# Nanobody design against RsxG

The target is electron transport complex subunit RsxG from a Synergistales bacterium, possibly a single domain of it.

Target sequence: MGYNLTVTPKGYGGLIEMVVGIDDEGKLIDIKILSHTETPGLGAKAADPAFSDQFEKKNVDRIVITKSAPTEENEVQAISGATITSSAVADGVNTALEYWSKNLKGEGNK

Starting nanobody (numbered sequentially along the chain): QVQLVESGGGLVQAGGSLRLACIASGRTSILFAMAWFRQAPGKEREFVAAIEWAGGSTYYGESVKGRFTISRDNAKNTVYLQMNRLKPEDTAVYFCAALPIVDLDPSDPANYLFWGQGTQVTVSS

All structures and outcomes here are model predictions, and none comes from an experiment.

## S29L

Ser29, in the nanobody's CDR1, makes a backbone-to-backbone hydrogen bond with Lys10 in a target loop. With leucine here, predicted binding is much weaker. The variant has no reliable placement on the target, perhaps because a bulky side chain hinders the close approach of the backbones.

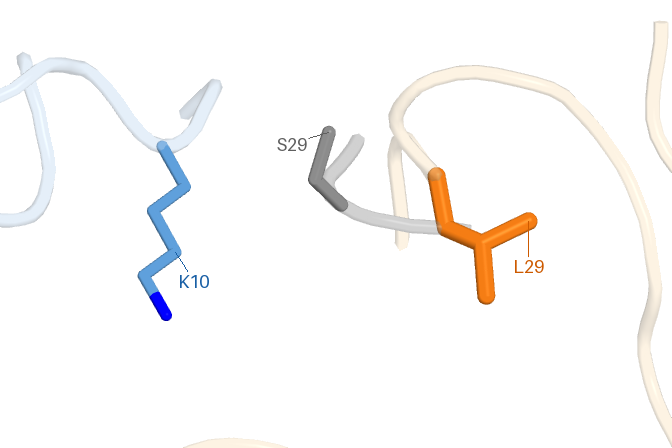
S29L overlaid on the baseline pose near target Lys10, with the old side chain gray, the new one orange and target residues blue. The close-ups each come from a single predicted structure, whose polar contacts are dashed; the text counts only contacts that most of the models share.

## F114G

Phe114 in CDR3 only grazes Glu98 on the target's helix. Its replacement by glycine is strongly disfavored by the calculation, and no clear binding mode remains. So slight a contact does not explain this; the ring may support the loop, which glycine would loosen.

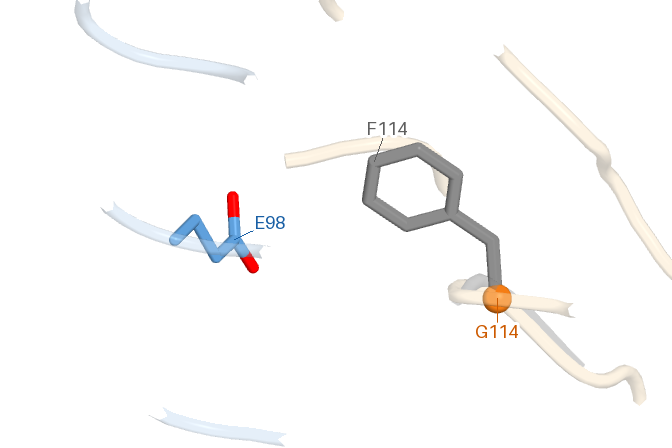
F114G overlaid on the baseline pose, with target Glu98.

## L113R

Leu113 of CDR3 rests against the target's Glu98, Tyr99 and Lys102. Arginine is predicted to destabilize the complex greatly, leaving its arrangement uncertain. Although it could in principle pair with Glu98, it probably fits poorly where a compact hydrocarbon lay, and brings positive charge near Lys102.

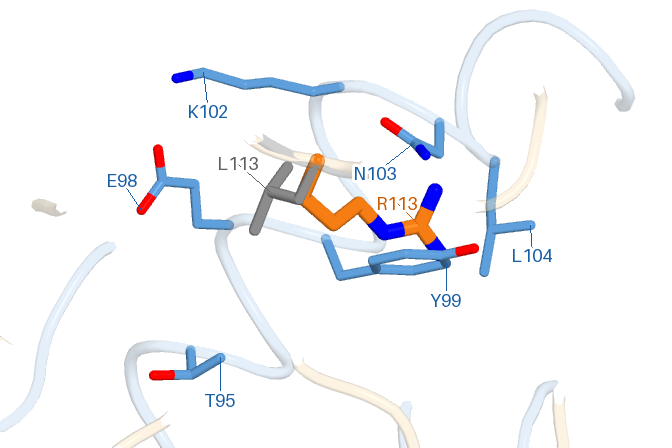
L113R overlaid on the baseline pose, with target Thr95, Glu98, Tyr99, Lys102 and Asn103.

## N111L

Asn111 in CDR3 hydrogen-bonds through its backbone to target Tyr99. The calculation strongly disfavors leucine and cannot place the variant with confidence. Leucine has the same backbone groups, so the effect is probably indirect: asparagine may stabilize the local loop shape.

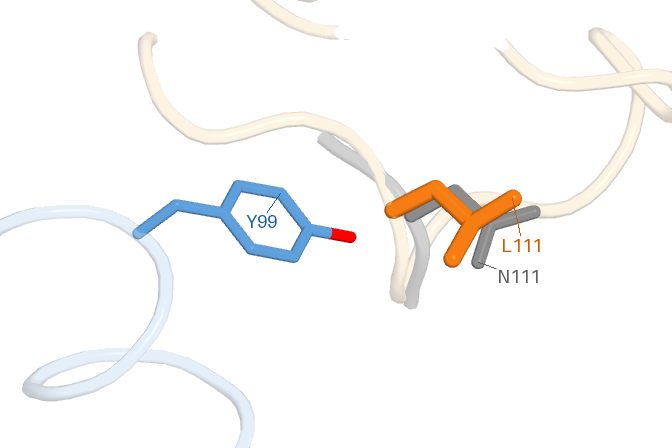
N111L beside target Tyr99.

## V102W

The nanobody's Val102, in CDR3, lies against Thr6 on a target strand, and their backbones share a hydrogen bond. Predicted binding is far weaker with tryptophan, and no dependable pose emerges. Valine suits an extended backbone, whereas the large indole may hold the chains too far apart to pair.

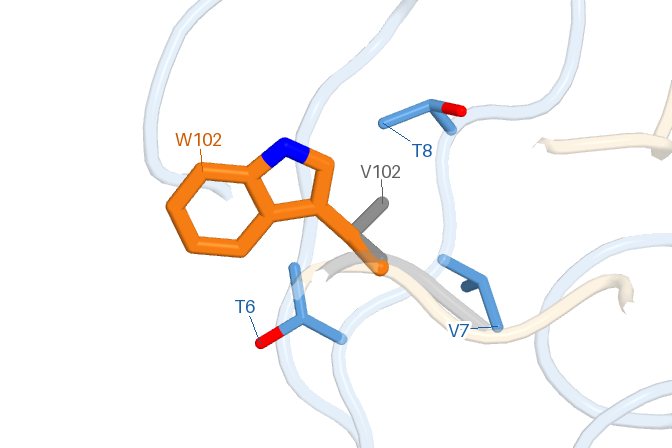
V102W with target Thr6, Val7 and Thr8.

## S29Q

Glutamine replaces Ser29, the nanobody residue whose backbone bonds to target Lys10. This variant is disfavored, and its position on the target is unresolved. Since both a polar and a nonpolar larger residue lose to serine, size is the likelier constraint.

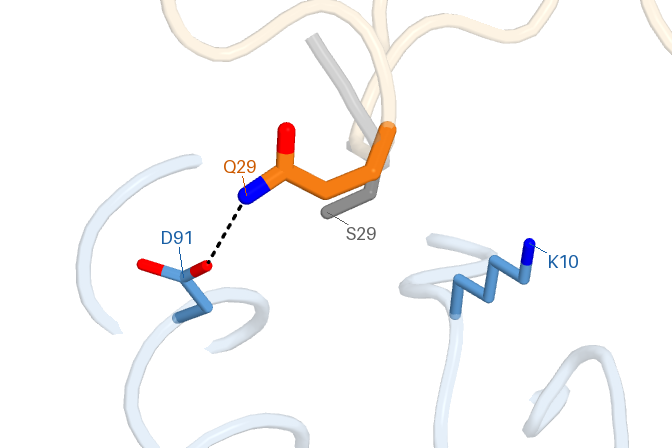
S29Q with target Lys10 and Asp91.

## L113N

Asparagine takes the place of the nanobody's Leu113, which covers target Glu98, Tyr99 and Lys102. The replacement is predicted to be highly destabilizing, with no settled binding mode. Asparagine is close to leucine in size, which suggests that this patch needs nonpolar surface.

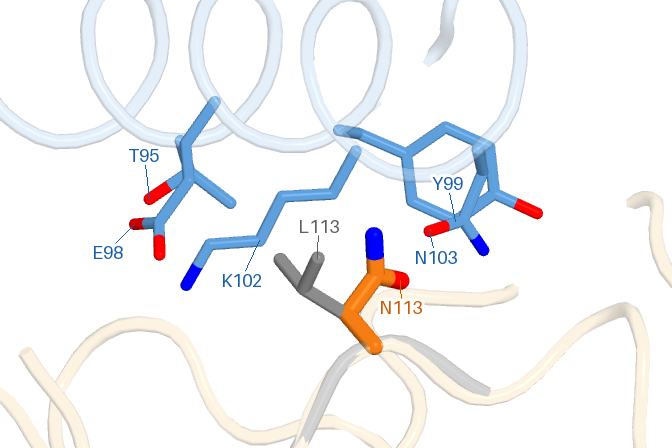
L113N overlaid on the baseline pose, with target Thr95, Glu98, Tyr99, Lys102 and Asn103.

## Y112S

Tyr112 in CDR3 makes a backbone hydrogen bond to target Asn103. Serine gives weaker predicted binding and an uncertain pose. The contacts do not account for this, though the ring may brace the loop that presents the bond.

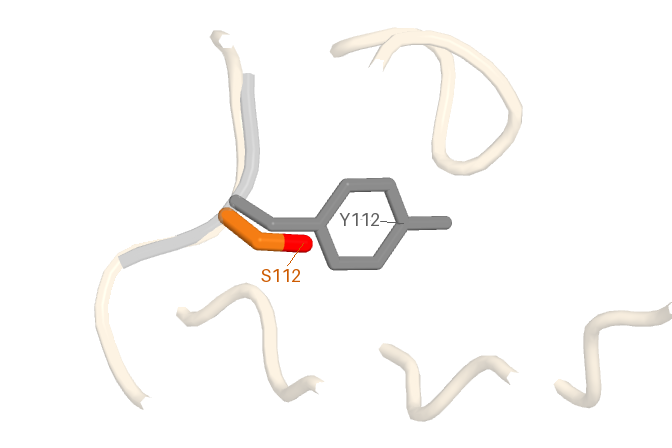
Y112S, with no target residue close enough to be drawn.

## R27N

Arg27 in CDR1 leans on Asp91 of the target helix and forms a salt bridge with it. Asparagine is favored by the calculation, and R27N enters the baseline. Asn27 hydrogen-bonds to the same aspartate. Exposed salt bridges often contribute little, and the shorter side chain may keep a polar link while giving up less flexibility.

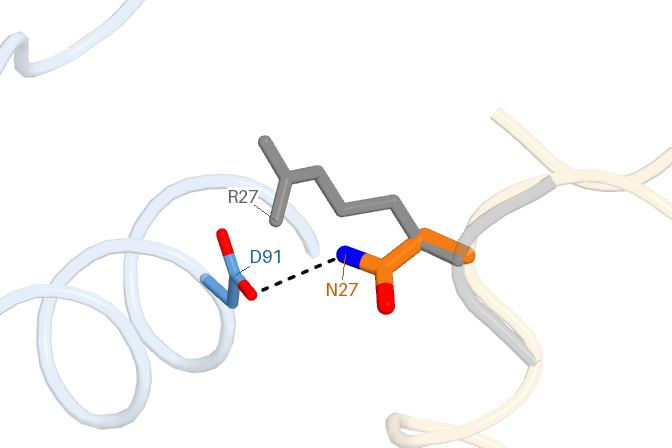
R27N beside target Asp91.

## I30L

In the new baseline, Ile30 of CDR1 sits against target Asp91 and Thr95. Predicted binding is much weaker with its isomer leucine. Leu30 touches Pro9 and Asp91 but no longer Thr95, while the nanobody's Leu104 gains contact with target Tyr99. Moving the side-chain branch appears to shift the fit against the helix, and the added contacts do not compensate.

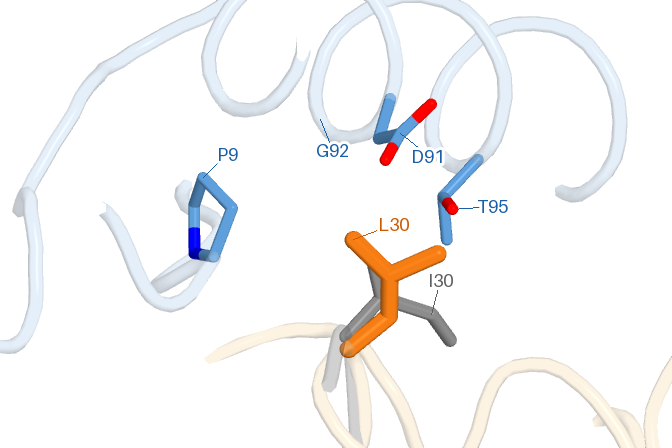
I30L with target Pro9, Asp91, Gly92 and Thr95.

## L113P

The nanobody's Leu113, still lying across target Glu98, Tyr99 and Lys102, becomes proline. The calculation heavily disfavors this variant and finds no convincing pose. Proline is nonpolar but has less reach and constrains the backbone, so leucine's shape probably matters as well as its hydrophobicity.

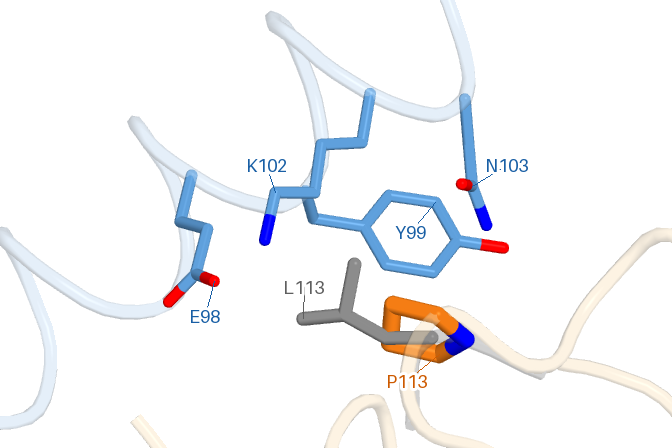
L113P overlaid on the baseline pose, with target Glu98, Tyr99, Lys102 and Asn103.

## N27A

Alanine replaces the nanobody's Asn27, the hydrogen-bond partner of target Asp91. This is predicted to destabilize the complex, so asparagine stays. Ala27 makes no lasting contact with the target. The advantage of asparagine over arginine therefore seems to involve its polar bond, beyond simply being smaller.

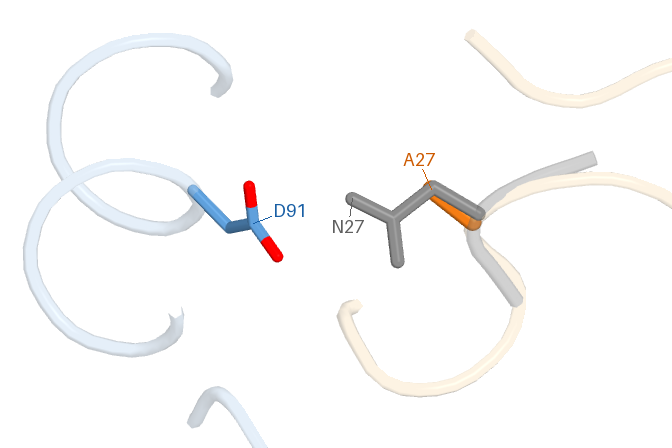
N27A beside target Asp91.

## I101L

Ile101 in CDR3 contacts both Leu5 on the target's strand and Tyr99 on its helix. With leucine, predicted binding is weaker. Leu101 keeps those partners, but the nanobody's Val102 loses contact with target Val7, and its Tyr112 loses the backbone bond to Asn103. A small change in shape seems to shift the rest of the loop.

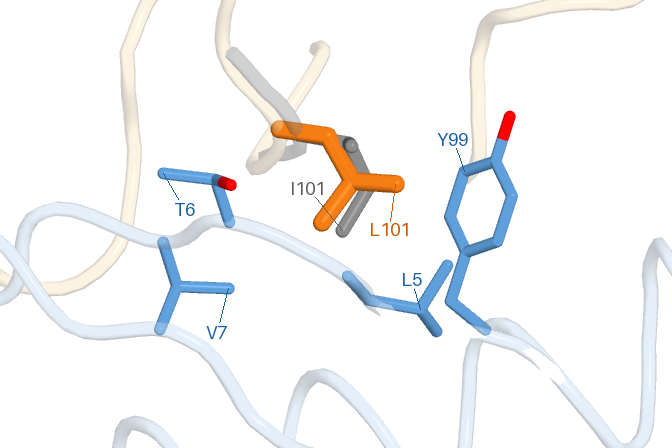
I101L with target Leu5, Thr6, Val7 and Tyr99.

## P100A

Pro100 of CDR3 nestles against Thr95 and Tyr99 on the target helix. Alanine is strongly disfavored, and the complex has no well-defined arrangement. Losing the ring likely costs both contact surface and the rigidity that holds CDR3 in shape.

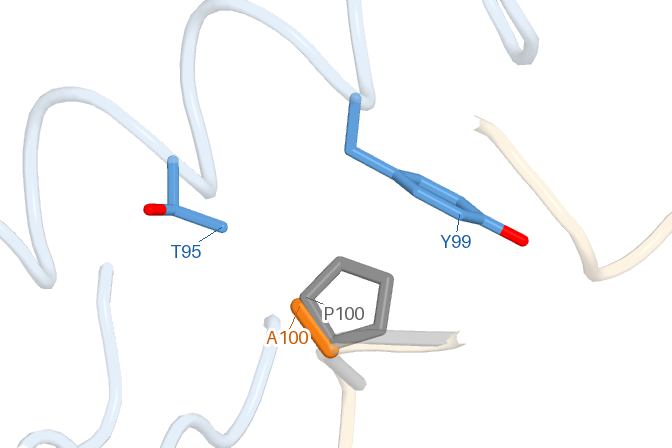
P100A overlaid on the baseline pose, with target Thr95 and Tyr99.

## Y112N

The nanobody's Tyr112, bonded through its backbone to target Asn103, becomes asparagine. Predicted binding is far weaker, with no trustworthy pose. As with serine, a small polar residue seems unable to supply the support that the aromatic ring gives the loop.

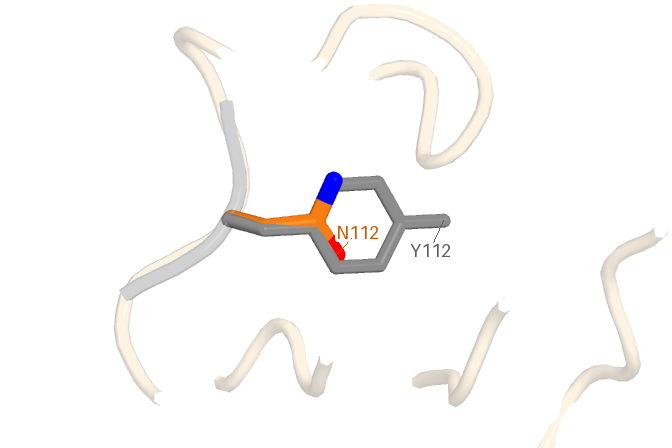
Y112N, with no target residue near enough to be drawn.

## I101Y

Tyrosine replaces the nanobody's Ile101 between target Leu5 and Tyr99. A large destabilization is predicted, and the variant cannot be placed reliably. A site sensitive even to leucine probably has no room for an aromatic ring.

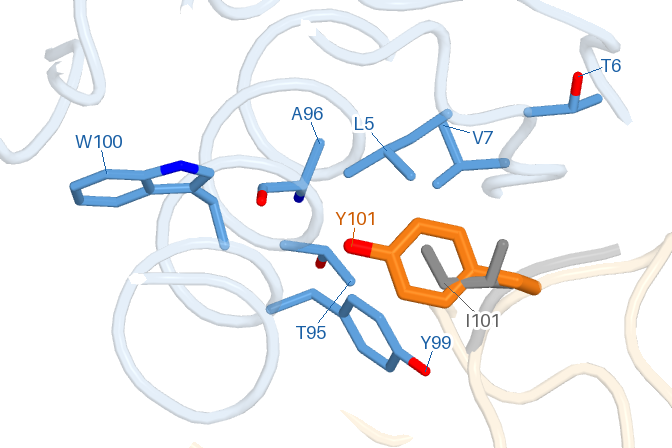
I101Y overlaid on the baseline pose, with target Leu5, Thr6, Val7, Thr95 and Tyr99.

## F114Y

The nanobody's Phe114, in only glancing contact with target Glu98, becomes tyrosine. The replacement is predicted to stabilize the complex and joins R27N in the baseline. Tyr114 both lies against Glu98 and hydrogen-bonds to it. It likely preserves the ring's structural role, which glycine lacks, while adding a hydroxyl suited to the carboxylate.

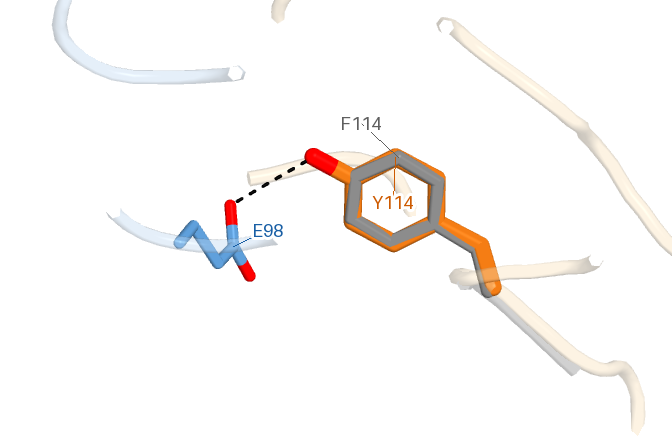
F114Y beside target Glu98.

## L99V

The nanobody's Leu99 in CDR3 just brushes the target's Tyr99. Valine leaves predicted binding essentially unchanged, and the baseline keeps leucine. Val99 is similarly marginal, while the nanobody's Pro100 loses contact with Tyr99 and its Val102 with target Thr8. This position appears to tolerate a smaller nonpolar residue despite those shifts.

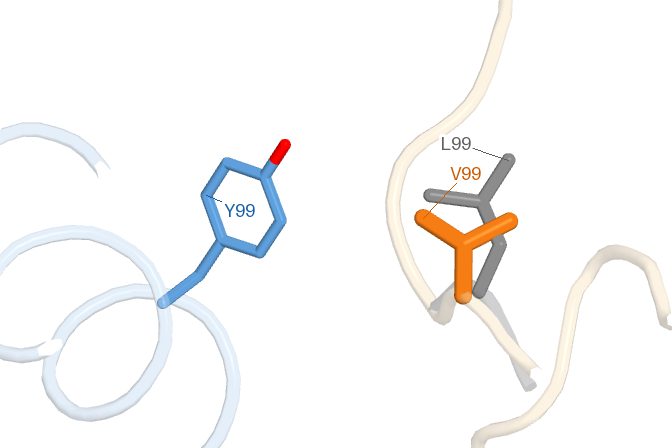
L99V beside target Tyr99.

## Y112E

Glutamate replaces the nanobody's Tyr112, whose backbone bonds to target Asn103. The variant is strongly disfavored by the calculation, and its binding mode is unclear. Charge may contribute, but neutral serine and asparagine also lose, so the missing ring is the simplest shared explanation.

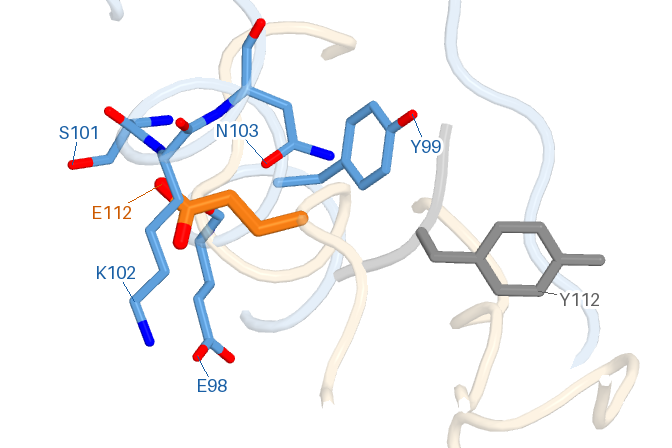
Y112E overlaid on the baseline pose, with target Glu98, Tyr99, Lys102 and Asn103.

## Final design

The best design carries R27N and F114Y. Its predicted binding is much stronger than that of the starting nanobody, though confidence in the modelled interface is only moderate.

Final sequence: QVQLVESGGGLVQAGGSLRLACIASGNTSILFAMAWFRQAPGKEREFVAAIEWAGGSTYYGESVKGRFTISRDNAKNTVYLQMNRLKPEDTAVYFCAALPIVDLDPSDPANYLYWGQGTQVTVSS

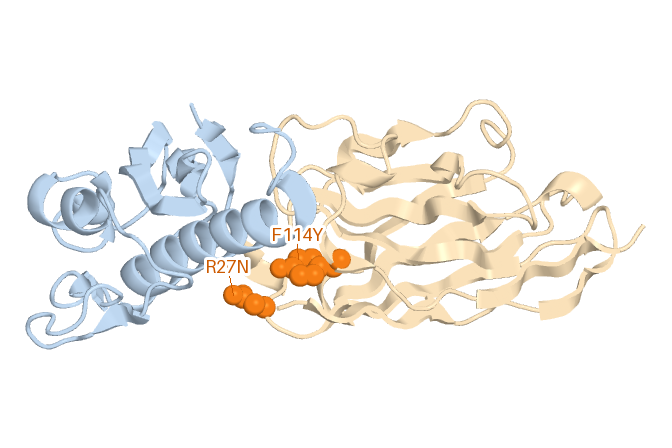
The whole final complex, with the target pale blue, the nanobody pale orange and the side chains that differ from the start as orange spheres.

## What the target wants from a binder

The predictions favor a closely fitted, nonpolar CDR3 surface around target Tyr99. The nanobody's Pro100 and Leu113 cover the helix, Ile101 spans helix and strand, and Val102 pairs with the strand at Thr6. Ile30 adds contact from CDR1. Shape matters here: even leucine in place of either isoleucine is disfavored, as are large aromatics at 101 and 102, alanine at 100, and arginine, asparagine or proline at 113.

At the target's acidic residues, the calculation prefers neutral hydrogen-bond donors on the nanobody: Asn27 for Asp91 and Tyr114 for Glu98. Stripping these positions down to alanine and glycine, respectively, weakens predicted binding.

Nanobody residues that bond through their backbones still have side-chain preferences. The predictions favor a small serine at 29, asparagine over leucine at 111, and tyrosine over smaller polar or acidic residues at 112. These are best kept, since they probably position the loops against the target's Lys10, Tyr99 and Asn103.